# Shaping a nanobody against a response regulatory domain

Our target was a response regulatory domain-containing protein from an Acidobacteriota bacterium.

Target sequence: MTETIAILVLDQDDPLTAKRVTEAIDEYQSVVIPCSSPEAILSTIQHKTVDVVILNLQQPFEKAFRLLSAIKATATQAEVIFVSRFDDETLWIWMEAIQRGAYEFLPKPLDLRELKRILIEVTEHHHPLKLRKLPPAPETSRRPPPGGGQSSFSQFRRF

Starting nanobody: QVQLQESGGGLVQAGGSLRLSCAASGSISGIKLTGWYRQAPGKQRELLASILNTGRRRYADSVKDRFTISRDNAKNTVYLQINSLKPEDTAVYYCNSLVEESGSSLQQYWGQGTQVTVSS

Backbone model:
Amino acid sequence: MTETIAILVLDQDDPLTAKRVTEAIDEYQSVVIPCSSPEAILSTIQHKTVDVVILNLQQPFEKAFRLLSAIKATATQAEVIFVSRFDDETLWIWMEAIQRGAYEFLPKPLDLRELKRILIEVTEHHHPLKLRKLPPAPETSRRPPPGGGQSSFSQFRRF
Amino acid sequence: QVQLQESGGGLVQAGGSLRLSCAASGSISGIKLTGWYRQAPGKQRELLASILNTGRRRYADSVKDRFTISRDNAKNTVYLQINSLKPEDTAVYYCNSLVEESGSSLQQYWGQGTQVTVSS
Repeated sequence: MTETIAILVLDQDDPLTAKRVTEAIDEYQSVVIPCSSPEAILSTIQHKTVDVVILNLQQPFEKAFRLLSAIKATATQAEVIFVSRFDDETLWIWMEAIQRGAYEFLPKPLDLRELKRILIEVTEHHHPLKLRKLPPAPETSRRPPPGGGQSSFSQFRRF
Repeated sequence: QVQLQESGGGLVQAGGSLRLSCAASGSISGIKLTGWYRQAPGKQRELLASILNTGRRRYADSVKDRFTISRDNAKNTVYLQINSLKPEDTAVYYCNSLVEESGSSLQQYWGQGTQVTVSS
């Protein structure tokens, strides 16, 4: 009953990130919570089980990595996904983020198919029962075919 | 689509050396950065070294005196030379490439890993 995918989003550079995350996972029971600060992230994970935290990776990068460390220390089952603009300098930081315990990173502009794939992959790894699809929303005049399915693992697991 | 294949691991005595290879195949023109990681049982994965498509290299402080990353563009292969091996270097070693695909999408690809075991 309470099999809800809980996702926090902190992206002060792009107000649409939380909307894109919501669109990517809208076939599943989910709650996407936009947060305005690192403190809001940390307060929320103290009181709510969170599956994914999506963070915009921007300078100063050390502040982002301190937040990552704090999340992993507080909510060991929550996975962190960084998003950032593509830049040659950010390539080094993306590999460093993986070493520091980030699950993945995605370049902006966010590709909804990749975002969905990664969110399903994380959820399947940790909480596969949350991947039950919602019934299609009632329609006023149209019948969209529901798509989708379970994404399979295609890359290494993080152990 | 990029496939990465590691090789060169094995059993080696302390003080020895190995050269690990990460051969890339598939749509390799989009590769921007390749790195080597390792992970020992019960430990977090550790980034060791990375090399940009332009050739610039970076190393973790813990290994910079003993490890060297290099690239052979003709073979599309990235190497990690690991010298003065210690039992603490025992781990599965992985390569990872960051690849720009169409639409400015950036994708990670991992190899399967190669075991390095260092005996005393």

Every structure and binding effect here was predicted by a model, so experiments might tell a different story.

## Around the binder's loops

Let's begin in the binder's CDR3, numbering each chain sequentially. The candidate S105→G was predicted to lower affinity. Glycine removes a hydroxyl and loosens the backbone, but neither version could be placed reliably on the target, so we had no contacts to explain the loss. The starting design remained our baseline, the best so far.

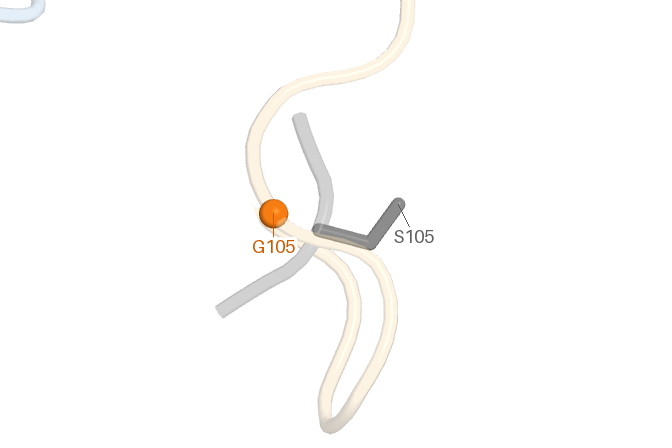
S105→G, with the old side chain in gray and the new residue in orange; target residues, blue in other close-ups, are too distant to appear. Each close-up shows one of several predicted models, with close polar atoms joined by dashes; a bond that most other predictions lack is treated as absent in the text.

Swapped into the baseline, T34→I in CDR1 impaired modelled binding. Isoleucine keeps threonine's branched shape while giving up its hydroxyl. With the docking still uncertain, the cause stayed open, and we kept T34.

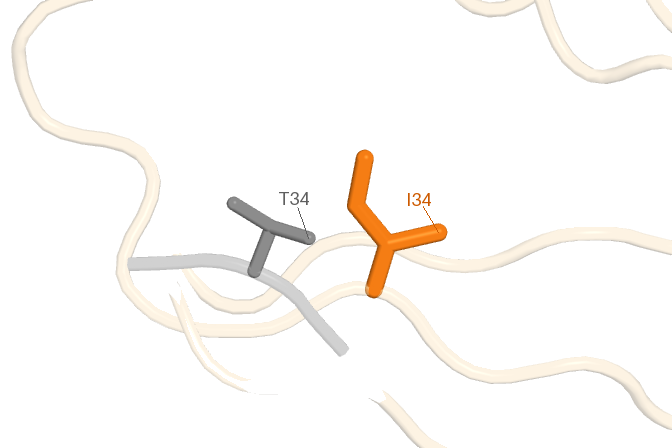
T34→I, with no target residue near enough to be drawn.

With L52→I and R58→N in CDR2 and Y109→F in CDR3, binding was expected to stay about level with the baseline. Together they moved a branch, removed a charge and dropped a hydroxyl. No dependable arrangement emerged, and their effects could have been small or could have cancelled. None was carried forward.

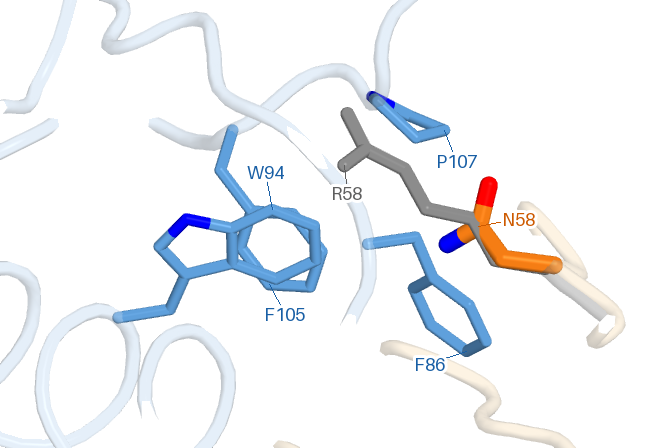
R58→N near target F86, W94, F105 and P107, with the old binder laid onto the new pose.

For R56→N in CDR2 against the baseline, the predicted advantage went to the baseline. A long, positive side chain had become a short, neutral one, but without a trustworthy complex I can't tell you which property mattered. R56 stayed.

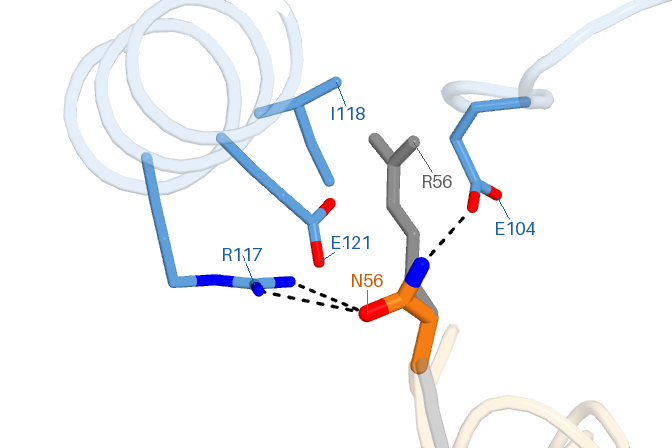
R56→N near target E104, R117, I118 and E121, with the old binder laid onto the new pose.

The binder bearing L52→R underperformed the baseline in the predictions. This put a charge where CDR2 had offered a greasy side chain. Again the placement was too uncertain for an explanation, and the leucine remained.

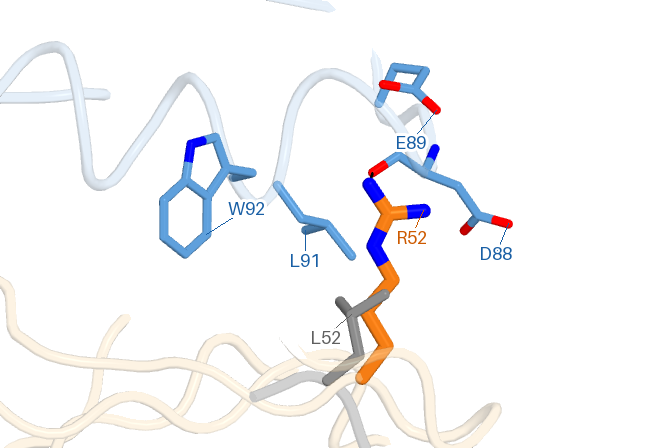
L52→R beside target D88, E89, L91 and W92.

Computed binding after R57→A in CDR2, with G103→P and L106→I in CDR3, was much stronger. Now we had a well-defined complex. The binder's I106 rested against target F86, W94 and P107, while A57 only grazed target W92 and P103 brushed target P107.

You can imagine isoleucine fitting that ring-lined patch, proline stiffening the loop, or alanine relieving an awkward charge. But the swaps came together, so none earned the credit alone. All three entered the baseline.

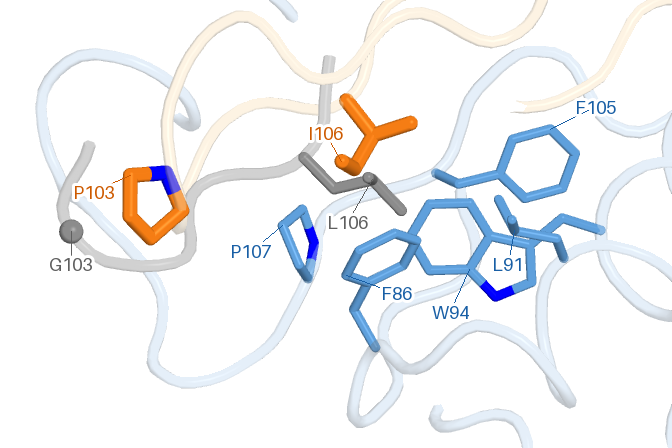
L106→I and G103→P with target F86, L91, W94, F105 and P107.

## The target surface around W92, W94 and M95

The candidate combining I106→L and Q108→S in CDR3 was predicted to lower affinity sharply. Leucine still met target F86, W94 and P107, and even reached L91. But the binder's Q108 had lain against target I98 and hydrogen-bonded to E104, whereas serine only skimmed those residues and R157. The binder shifted, and its S104 lost its packing against target D111.

Serine was plausibly too short to do glutamine's job, although the leucine may have shared the blame. We kept I106 and Q108.

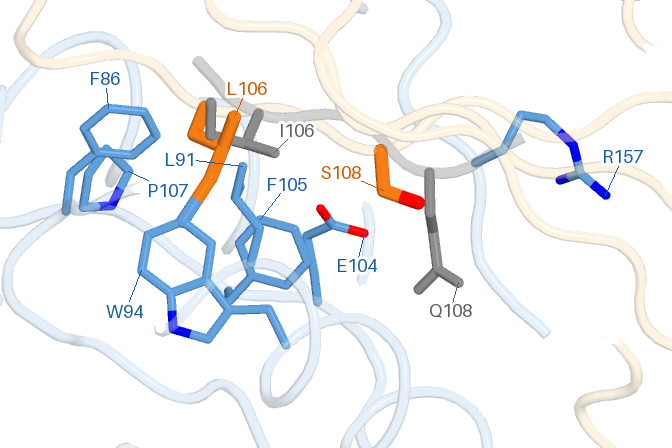
I106→L and Q108→S with target F86, L91, W94, E104, P107 and R157.

Introduced into the baseline, L52→T severely impaired predicted binding. This CDR2 leucine had leaned on target W92; with threonine, the binder no longer had a reliable placement. Perhaps a side chain branching so near the backbone covered the tryptophan poorly, but there were no new contacts to check that against. L52 stayed.

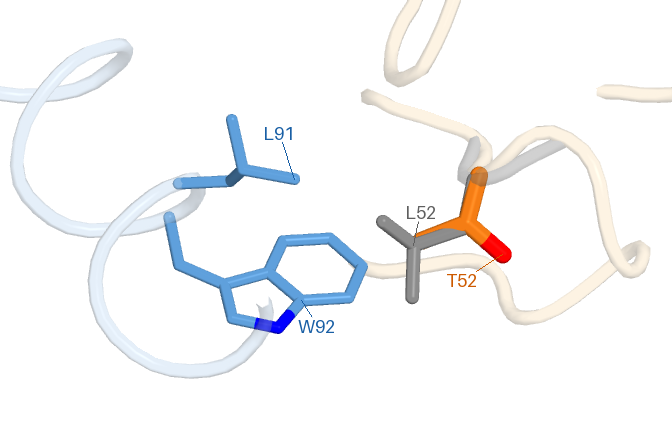
L52→T laid onto the earlier design's pose, beside target L91 and W92.

Once G35→M in CDR1 and E100→L in CDR3 were made, binding was expected to fall far below the baseline. The binder's G35 had only brushed target M95, as its E100 had target F86. You might think larger hydrophobic groups would fill those gaps, yet the defined docking disappeared. One reading is that there was no room for methionine, though the pair didn't isolate that. Both were dropped.

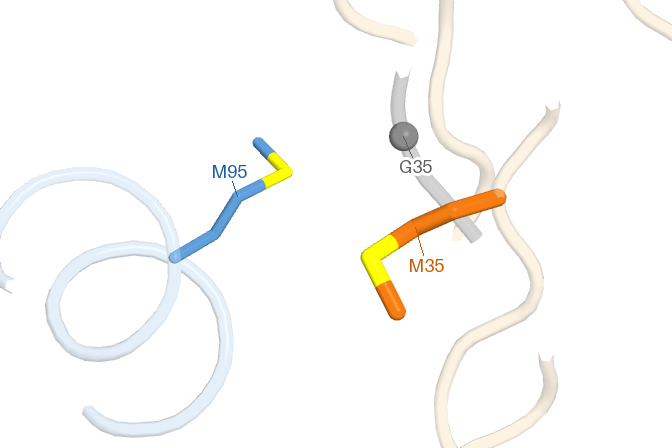
G35→M beside target M95.

In the comparison of L98→F with the baseline, a large predicted advantage went to the candidate. Leucine at this CDR3 position had touched target L91 and M95. Phenylalanine kept both and reached target W94, I98 and F105 as well.

The broad ring apparently filled a hydrophobic hollow that leucine had only partly occupied. Notice that the binder's R45 lost a hydrogen bond to the backbone of target I98, a price the extra packing seemed to cover easily. F98 joined the baseline.

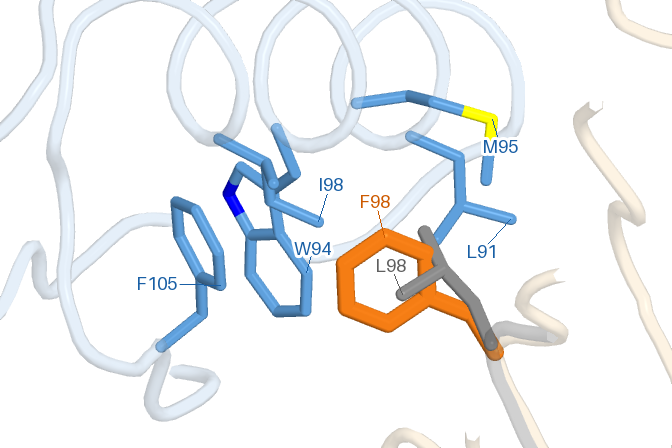
L98→F among target L91, W94, M95, I98 and F105.

The binder bearing K32→I in CDR1 fell far short of the baseline in modelled binding. Lysine had lain along target L91; isoleucine met target F86 instead, with the whole binder docked differently. Remember that lysine offers both a greasy stem and a charged tip. That combination probably suited a spot where target L91 neighbours the acidic D88. We kept K32.

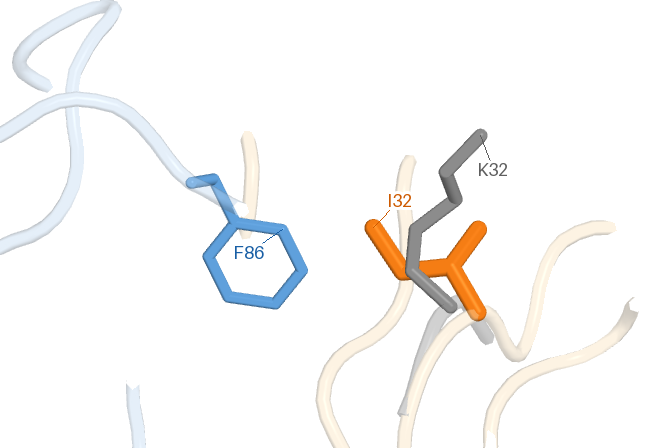
K32→I beside target F86, with the old binder laid onto the new pose.

Next door in CDR1, predicted binding after L33→I was stronger. Both side chains nestled against target L91, W92 and M95, so the contacts alone didn't explain the gain. Moving the branch may have improved the fit or steadied the loop. I33 was carried forward.

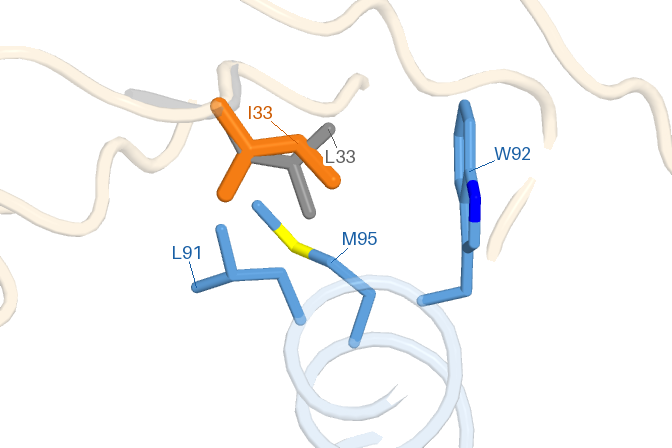
L33→I against target L91, W92 and M95, with the old binder laid onto the new pose.

## The acidic flanks and the helix between them

The candidate S104→Y in CDR3 was predicted to roughly preserve affinity. Serine had both touched target D111 and hydrogen-bonded to it. Tyrosine stayed in contact but gave up the bond, and its larger surface may have made up the difference. With no clear gain, the baseline retained S104.

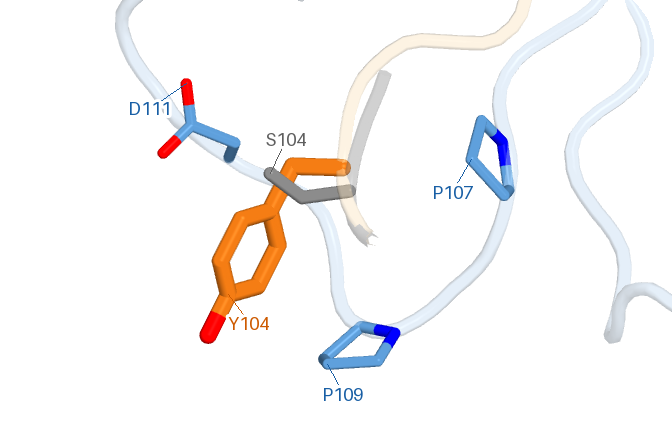
S104→Y with target P107, P109 and D111.

Swapped into the baseline, L52→Y greatly weakened computed binding. By now this CDR2 leucine sat against target D88, L91 and W92. Tyrosine hydrogen-bonded to the backbone of target D88, E89, L91 and W92, and pressed against D88 and E89, while the binder shifted.

So new hydrogen bonds were no guarantee of improvement. The bulky ring may have pushed the binder out of a better overall fit. L52 stayed.

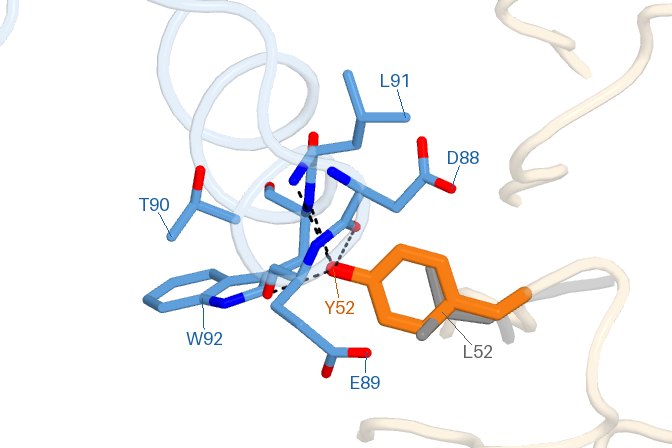
L52→Y with target D88, E89, T90, L91 and W92.

With S50→Y and R58→Y together in CDR2, binding was expected to drop steeply from the baseline. Both original residues had leaned on target W92, and the binder's R58 had formed a salt bridge with target E89. The candidate docked another way, with Y50 against target F86, T90, L91 and P107, and Y58 against target L106, P107 and E114.

Crowding around the tryptophan, loss of the charge pair, or both could have been responsible. Neither swap was kept.

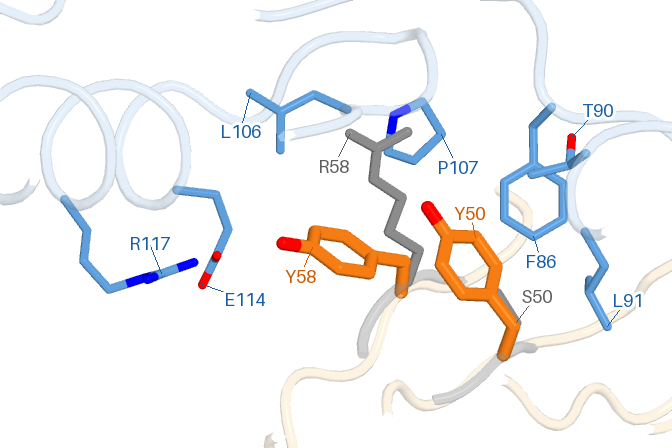
S50→Y and R58→Y with target F86, T90, L91, L106, P107 and E114, the old binder laid onto the new pose.

The binder bearing L52→N in CDR2 and Q107→R in CDR3 was predicted to outperform the baseline. Leucine had contacted target D88, L91 and W92, and asparagine retained only W92. Nearby, though, the binder's R56 gained a salt bridge to target E89 and settled against W92.

In CDR3, glutamine had hydrogen-bonded to target E114 and R117. Arginine made a salt bridge with E114 and lay against R117, despite bringing like charges close. The new charge pairs may have outweighed that repulsion and the lost packing, but we couldn't separate the two swaps. Both entered the baseline.

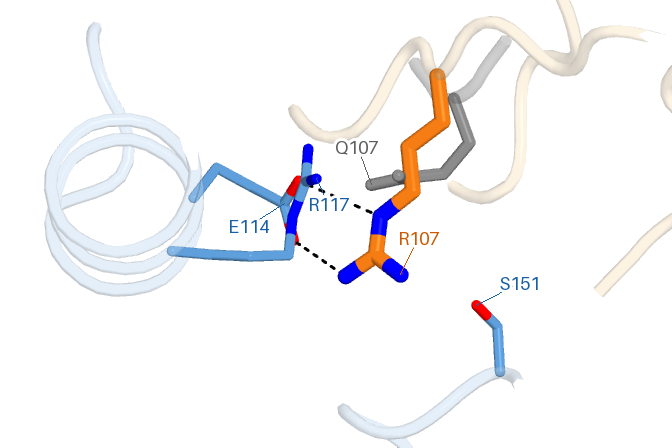
Q107→R with target E114, R117 and S151.

Modelled binding after G35→D in CDR1 was far weaker. Glycine had made glancing contact with target M95, and with aspartate no reliable complex remained. Burying a charge beside methionine would be costly. But the earlier candidate with an uncharged methionine here had also lost its placement, so lack of space was the simpler inference. G35 stayed.

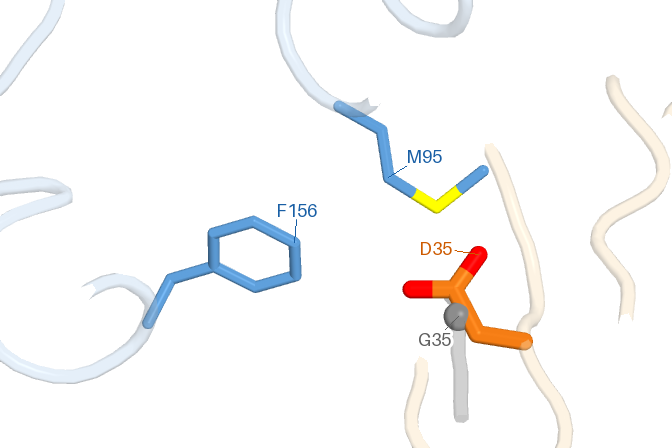
G35→D with target M95 and F156.

## The whole interface

The best design overall carried L33→I, L52→N, R57→A, L98→F, G103→P, L106→I and Q107→R. It was predicted to bind far better than the start, through a confidently modelled interface.

Final nanobody: QVQLQESGGGLVQAGGSLRLSCAASGSISGIKITGWYRQAPGKQRELLASINNTGRARYADSVKDRFTISRDNAKNTVYLQINSLKPEDTAVYYCNSFVEESPSSIRQYWGQGTQVTVSS

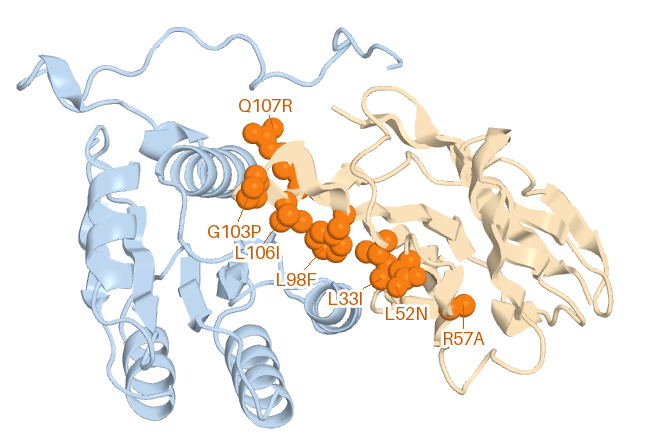
The final complex, with the target in pale blue, the binder in pale orange and the side chains that differ from the start as orange spheres.

So what did this target want? At the centre, the predictions favored closely fitted hydrophobic side chains. The clearest case was an aromatic ring at binder position 98, spanning target L91, W94, M95, I98 and F105. Isoleucine was preferred to leucine at binder position 33, and I106 covered target F86, W94 and P107, though it was never tested alone. The binder's framework took part too, with Y37, L47 and W110 together covering target M95, I98 and Q99.

Around that centre, the favored design answered acidic residues with positive or hydrogen-bonding partners. Binder K32, R56 and R107 paired with target D88, E89 and E114, respectively, while binder S104, S105 and Q108 hydrogen-bonded to target D111, E114 and E104. In CDR2, S50, N52, R56 and R58 gathered around target W92.

And what should you avoid? The predictions argued against replacing the binder's G35, trading its K32 for isoleucine, putting tyrosines at both 50 and 58, or shortening Q108 while returning 106 to leucine. Binder position 52 followed no simple rule of size or polarity: threonine and tyrosine fared very badly, yet asparagine was accepted alongside R107. Overall, the predictions favored filling the hydrophobic centre and pairing with the acidic rim, using side chains that left the binder seated where it was.